# A nanobody against a DUF3107 family protein

The surface this nanobody covers is an exposed, largely hydrophobic β-strand edge, flanked by helices and a loop. It belongs to a DUF3107 family protein from Solirubrobacterales.

Target sequence: MAQRISIGFQASPPLALRVSDDELGKLREALGREGWHDVEAEDGQVRLNVQHVLWLRVERDEHRVGFGIGS

Starting nanobody: QVQLQESGGGLVMTGGSLRLSCAVSGRTGSIKAIAWFRQAPGKEREFVSGMFWDNGGTYSADSVKDRFTISRDKTKNTVYLQMNSLKPEDTAVYYCAAGTGVIILDDVKRSDYDYWGQGTQVTVSS

This is the structural model for those sequences.
């Protein structure tokens, strides 16, 4: 089932994607490394430069309580 | 190398306020985020509130988001934690931490942060 995620960057608006559990797992592993990572999302493919990623938020379906983001 | 120094801790009554300071020095160009963590006796160090260095976006644990505000003074390279409506359960050693990697917002972990200060004690009496 697809999960909604948001990816934050330094100078750009966050990127919202819908990804499978498998793609989310690959992304989580890639964020621990430097370099480029391709994400196969429902709406298409996105290529990310991990060095420019600040944060990842997973919109949970029931199993995780996330932190609030303030500004 | 990044160095962090906390100050501003102390004893305060329930319902009171404190402002913690974290002076940031050294090679700060690699910092993506600064956060406050706290550790009560017998408990694990837990995330409190953080902010992203360049764009100023903030993120906080749900338990404090309505009471604690993180901010930064770029002219002094100092990060603050304004703590209002303090409760006895806020009693802990508070640590400032700096991270150079990606923050997983739904599970902010101590291991996401690379540099740490020595901590400052906050005690909230009932």
């Amino acid at each position: 089932m697809a999960q909604r995620i948001s990816i934050g960057f330094q100078a750009s608006p966050p990127l919202a994607l819908r990804v499978s559990d498998d793609e989310l797992g690959k992304l989580r592993e890639a964020l621990g490394r430097e370099g480029w990572h391709d994400v196969e999302a429902e709406d298409g493919q996105v290529r990310l430069n991990v060095q420019h990623v600040l944060w990842l938020r997973v919109e949970r379906d029931e199993h995780r309580v996330g932190f609030g983001i303030g500004s | 190398q990044v160095q962090l120094q906390e100050s501003g801790g102390g004893l305060v009554m329930t319902g009171g306020s404190l402002r913690l300071s974290c002076a940031v020095s050294g090679r700060t160009g690699s910092i993506k985020a600064i956060a406050w963590f706290r550790q009560a006796p017998g408990k694990e160090r837990e995330f409190v509130s953080g902010m992203f260095w360049d764009n100023g976006g903030t993120y906080s644990a749900d338990s404090v988001k309505d009471r604690f505000t993180i901010s930064r003074d770029k002219t002094k390279n100092t990060v603050y934690l304004q703590m209002n409506s303090l409760k006895p359960e806020d009693t802990a050693v508070y640590y400032c931490a700096a991270g150079t990697g990606v923050i997983i917002l739904d599970d902010v972990k101590r291991s996401d942060y690379d540099y740490w200060g020595q901590g400052t004690q906050v005690t909230v009496s009932s």

All structures and outcomes here are computed predictions, so real binding may differ. Numbering runs sequentially along each chain, without an antibody scheme.

The binder's CDR3 lies along the strand, pairing its backbone with target L54 and L56, while CDR1 and CDR2 add contacts nearby. The starting nanobody is the first lead, and each step mutates the current lead.

## 1. Y59F/L105V

Binder Y59, in CDR2, has no stable target contact. L105, in CDR3, rests against target W55 and R57 and pairs its backbone with L56. The variant is expected to be a much weaker binder, and it cannot be placed reliably on the target. Valine may be too short to cover leucine's patch, though the lost tyrosine hydroxyl could also matter.

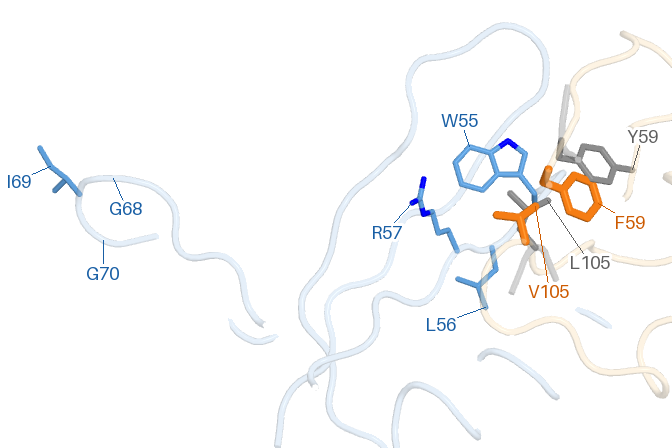
L105V and Y59F near target W55, R57 and I69, with old side chains gray, new ones orange and target residues blue. In every panel, a dashed line is a polar contact in that particular model; the discussion ignores those that don't recur across predictions.

## 2. F52K/D106R

Binder F52, in CDR2, covers target L54 and W55, while D106, in CDR3, forms a salt bridge with target R28 and hydrogen-bonds to the V58 backbone. A much weaker binder is expected, with no dependable pose. Both mutations look costly: lysine brings charge to a hydrophobic patch, and arginine probably repels R28.

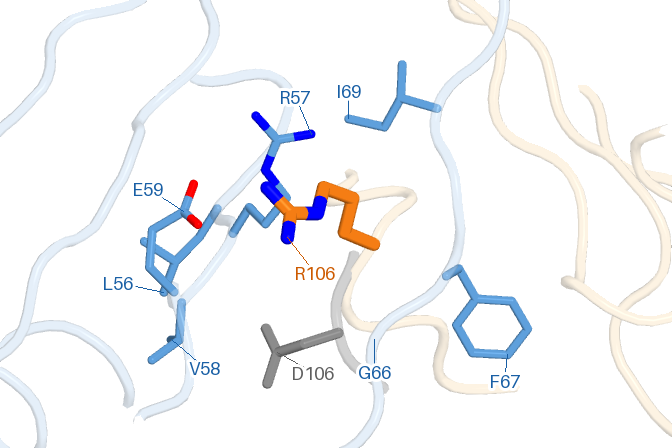
D106R laid onto the earlier pose, near target R57, V58 and E59.

## 3. Y59F/L105F/D106S

Binder Y59 makes no lasting contact, L105 lies against target W55 and R57, and D106 pairs with target R28. This combination is expected to bind much more weakly, and its placement is uncertain. Serine cannot keep the salt bridge, a plausible cause that is entangled here with the other mutations.

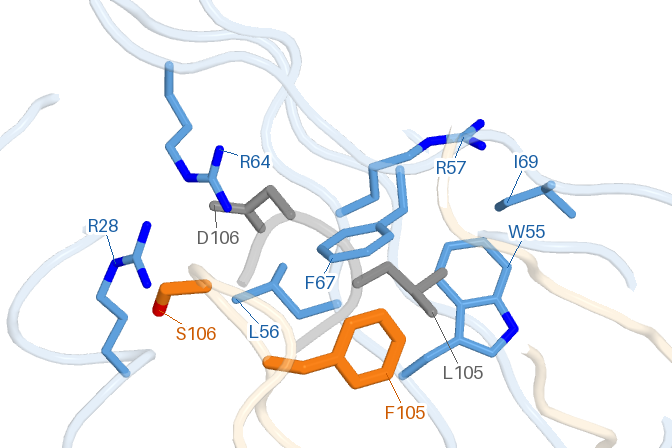
D106S and L105F laid onto the earlier pose, near target R28, W55 and R57.

## 4. D54R/R110P/D114N

In CDR2, binder D54 hydrogen-bonds to Q10 in a target loop; R110 and D114, in CDR3, have no regular partner on the target. The result is expected to be a stronger binder and becomes the current lead. Binder R54 now leans on Q10 without the hydrogen bond. Its longer side chain may fit better, or proline may stiffen CDR3, but the credit cannot be divided.

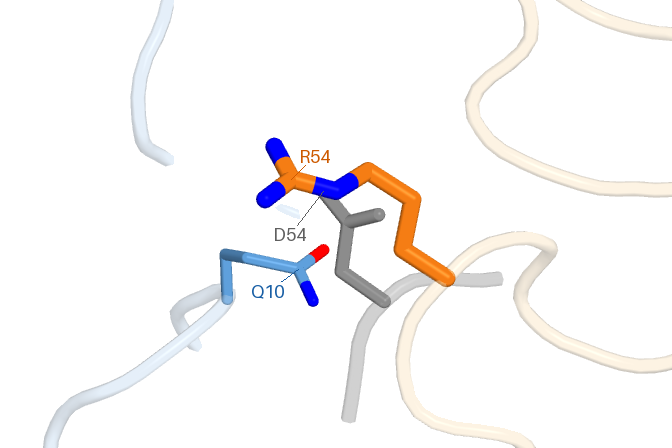
D54R beside target Q10.

## 5. Y59R/L105M/D106S

Binder L105 contacts target W55 and R57, D106 contacts R28 and V58, and Y59 has no settled contact. Compared with the current lead, this is expected to be a much weaker binder. No clear pose emerges. The salt bridge is again impossible, and flexible methionine may fill leucine's place less well.

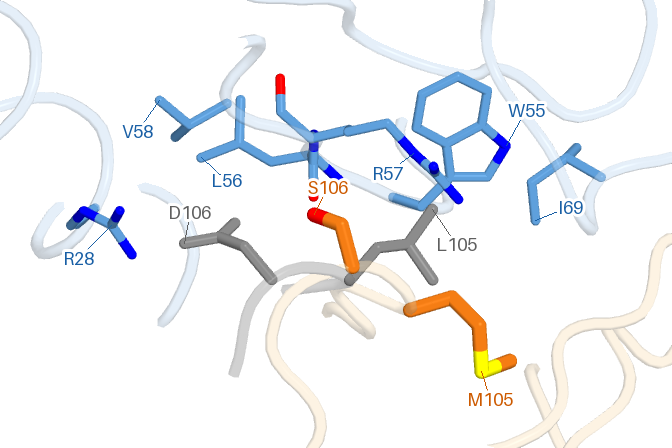
D106S and L105M laid onto the earlier pose, near target R28, W55 and V58.

## 6. Y59L/I103L/L105P

Binder I103 pairs its backbone with target L54 and L56, and L105 continues the pairing at L56; Y59 has no consistent contact. The prediction is a much weaker binder with no reliable placement. Proline is the natural suspect, since it lacks an amide hydrogen and fits poorly within a paired strand.

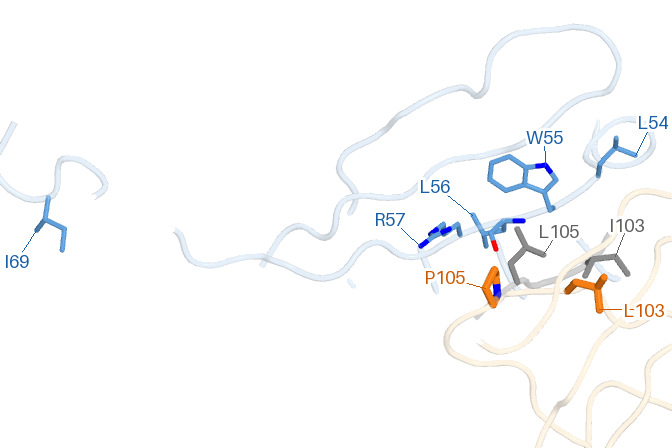
L105P and I103L along target L54 to R57.

## 7. I31L/D112S

Neither binder I31, in CDR1, nor D112, in CDR3, holds a steady contact with the target. The variant is expected to be a stronger binder, so both mutations join the current lead. The new residues also lack stable contacts, although binder Y59 now meets target F67. An indirect effect on loop shape is possible; the contacts offer no direct explanation.

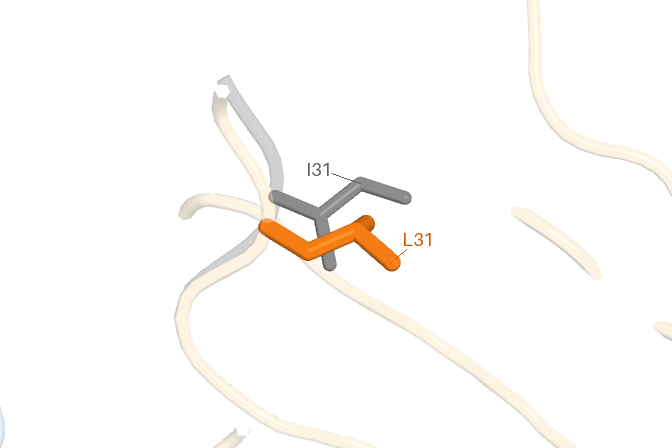
I31L, with no target residue close enough to draw.

## 8. T58I/G101N

Binder T58, in CDR2, shares a backbone hydrogen bond with target G68, and G101, in CDR3, grazes target L54. Together the mutations are expected to give a much weaker binder, whose position is unresolved. Glycine may allow a tight approach to the strand that asparagine hinders, though isoleucine could also disturb CDR2.

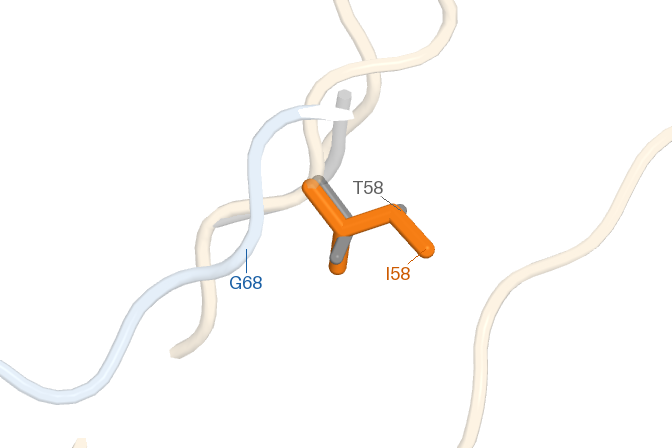
T58I laid onto the earlier pose, beside target G68.

## 9. I103L/D106M

Binder I103 pairs with the target strand, and D106 engages target R28 and V58. Predicted binding is much weaker, and no trustworthy pose remains. Methionine offers R28 no countercharge, and leucine favors strand geometry less than β-branched isoleucine does, so both may contribute.

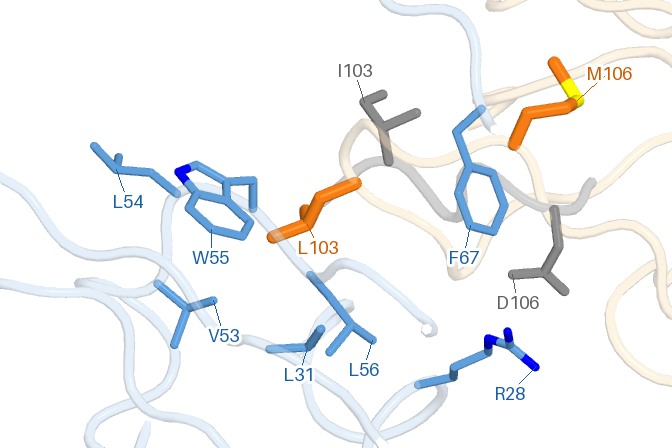
D106M and I103L near target R28, L54 and L56.

## 10. K32N/I103Y

In CDR1, binder K32 lies across target L54 and hydrogen-bonds to the V53 backbone; binder I103 belongs to the paired strand. This design is expected to be a much weaker binder and has no well-defined placement. Asparagine probably lacks lysine's reach, and tyrosine may crowd the strand.

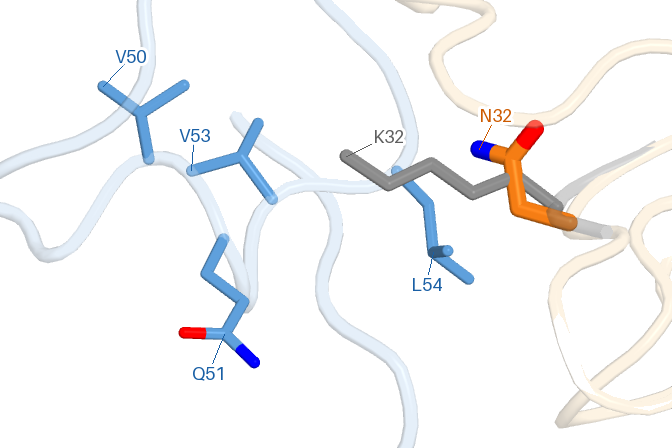
K32N laid onto the earlier pose, near target V50, V53 and L54.

## 11. N55R/Y59W

Both positions are in CDR2: binder N55 brushes target F9, Q10, L54 and G70, and Y59 rests on target F67. The expectation is a much weaker binder. Without a dependable pose the cause is unclear, but both replacements are larger and may not fit so near the target.

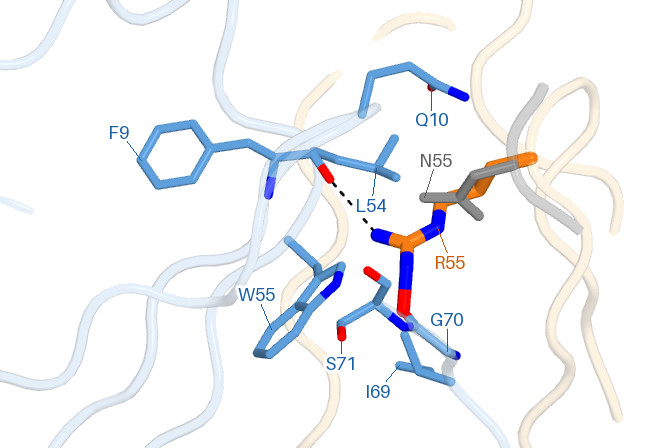
N55R near target F9, Q10, L54 and G70.

## 12. K32M/N55W/L105W

Binder K32 bonds to the target's V53 backbone, N55 skims the Q10 loop, and L105 touches target W55, R57 and F67. The triple mutant is expected to bind much more weakly and cannot be positioned with confidence. Methionine cannot donate lysine's hydrogen bond, and the tryptophans may add crowding.

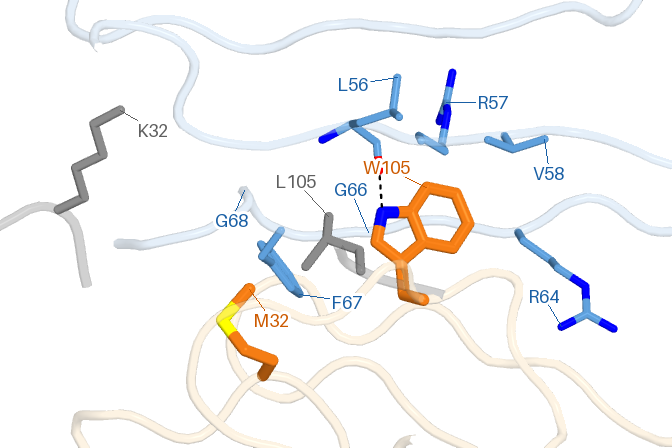
L105W and K32M, with target L56, R57 and F67 among the residues drawn.

## 13. A33S/I104L

Binder A33, in CDR1, has no persistent target contact, while I104, in CDR3, sits against target L56. A stronger binder is expected, and this becomes the current lead. L104 keeps the L56 contact and S33 gains none. Leucine's shape may suit that hydrophobic spot better, or serine may help indirectly; the contacts do not settle it.

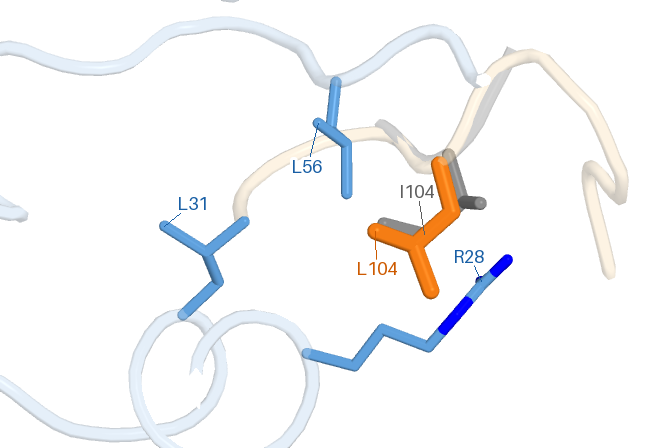
I104L near target R28, L31 and L56.

## 14. V102L/D106N

Binder V102, in CDR3, nestles among target L31, V53 and W55, and D106 bridges to target R28. The variant is expected to be a much weaker binder. It still has a defined pose: L102 keeps the same partners, while N106 touches target R57 and V58 and hydrogen-bonds to the V58 backbone. The salt bridge is gone. Since asparagine is close to aspartate in shape, lost charge is the likely cause, although leucine's extra bulk may contribute.

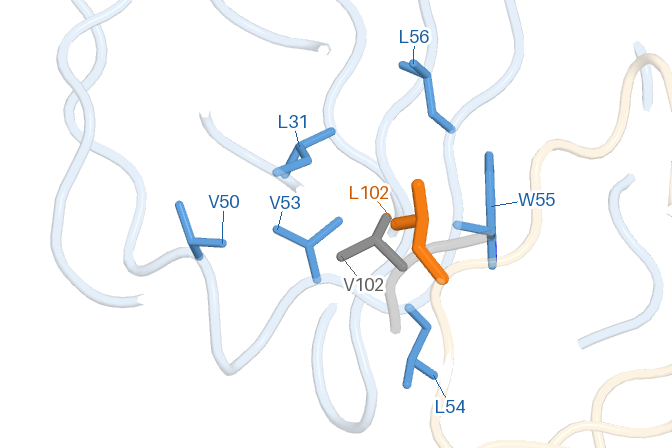
V102L among target L31, V53 and W55.

## 15. F52M/D106I

Binder F52 covers target L54 and W55, and D106 meets R28 and V58. Much weaker binding is predicted, with the placement left uncertain. Isoleucine cannot pair with R28, and methionine may cover the hydrophobic patch less well than a flat ring.

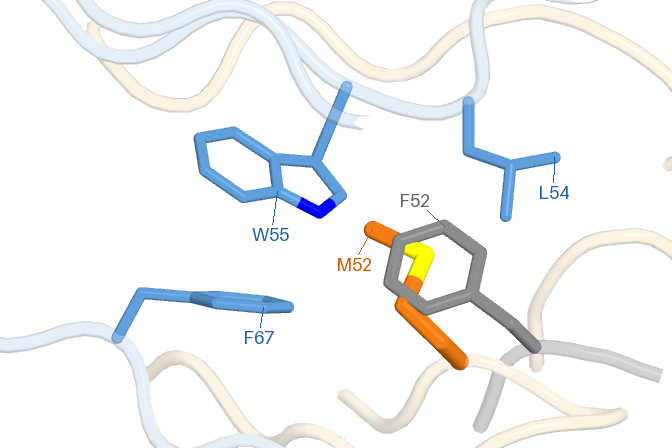
F52M near target L54, W55 and F67.

## 16. G101A/L105F

Binder G101 lightly touches target L54, and L105 lies over target W55 and R57. This pair is expected to make a weaker binder. A101 has no stable contact, while F105 keeps leucine's partners and adds target V65 and F67. Binder F47 and Y59 also reach V65, and binder S60 pairs its backbone with target G66. These gains do not explain the decline, which may reflect strain from either mutation.

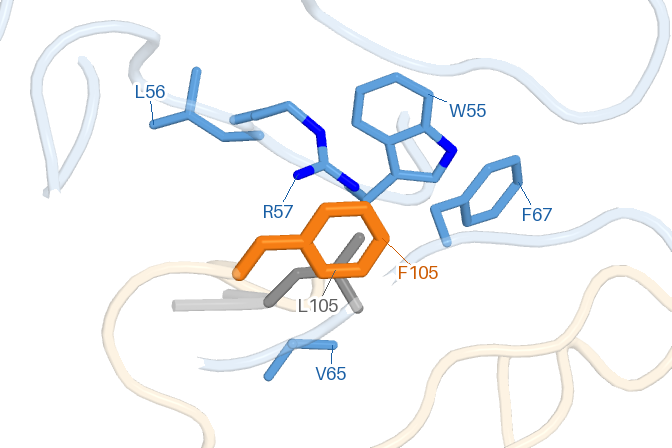
L105F near target W55, R57, V65 and F67.

## 17. I103V/L105W

Binder I103 and L105 supply the backbone pairing with target L54 and L56, and L105 also contacts W55 and R57. The design is expected to be a much weaker binder than the current lead. The pairing survives, V103 gains target W55 and W105 adds target I69, but the pose shifts. Making room for the indole may pull the nanobody from a better fit, although valine's share is unknown.

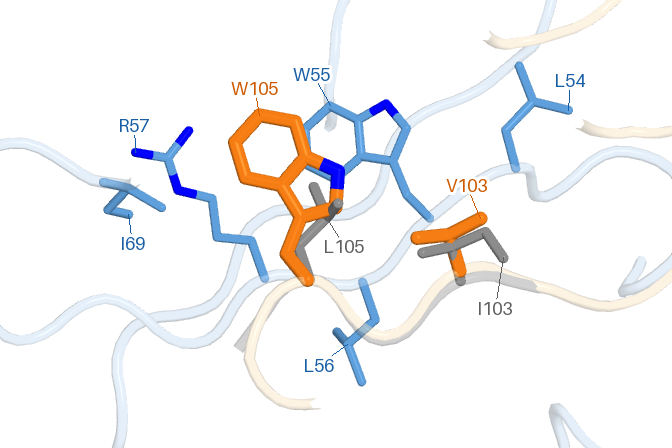
L105W and I103V near target W55, R57 and I69.

## The best design and what the target wants

The best design comes from step 13 and carries I31L/A33S/D54R/I104L/R110P/D112S/D114N. It is expected to be a much stronger binder than the start, and its interface is predicted with confidence.

Final sequence: QVQLQESGGGLVMTGGSLRLSCAVSGRTGSLKSIAWFRQAPGKEREFVSGMFWRNGGTYSADSVKDRFTISRDKTKNTVYLQMNSLKPEDTAVYYCAAGTGVILLDDVKPSSYNYWGQGTQVTVSS

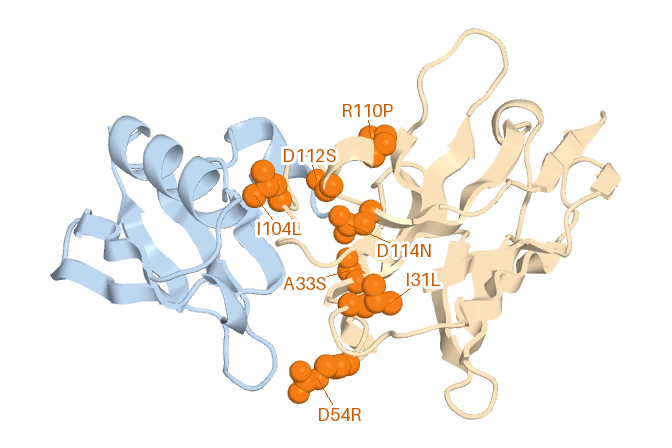
The final complex, with the target pale blue, the binder pale orange and side chains that differ from the start as orange spheres.

The predictions favor a CDR3 that pairs with target L54 and L56 through the backbone of binder positions 103 and 105. Modest aliphatic side chains suit this stretch: V102 against target L31, V53 and W55, isoleucine at 103, L104 against target L56, and L105 over target W55 and R57. At its end they favor aspartate at 106, opposite target R28. Every variant lacking that aspartate is expected to bind much more weakly.

Beside the strand, they favor the aromatic binder F52 over target L54 and W55, and the long donor K32, which reaches the backbone of target V50 and V53. Arginine at binder 54 is accommodated against target Q10.

They disfavor designs with proline or aromatic residues in the paired stretch, or larger residues at binder 55 and 101, and extra contacts alone do not ensure better predicted binding. Because mutations always come in groups here, each single-position preference is an inference. The predicted gains come from sets that preserve the core chemistry while adjusting side-chain shape and the periphery.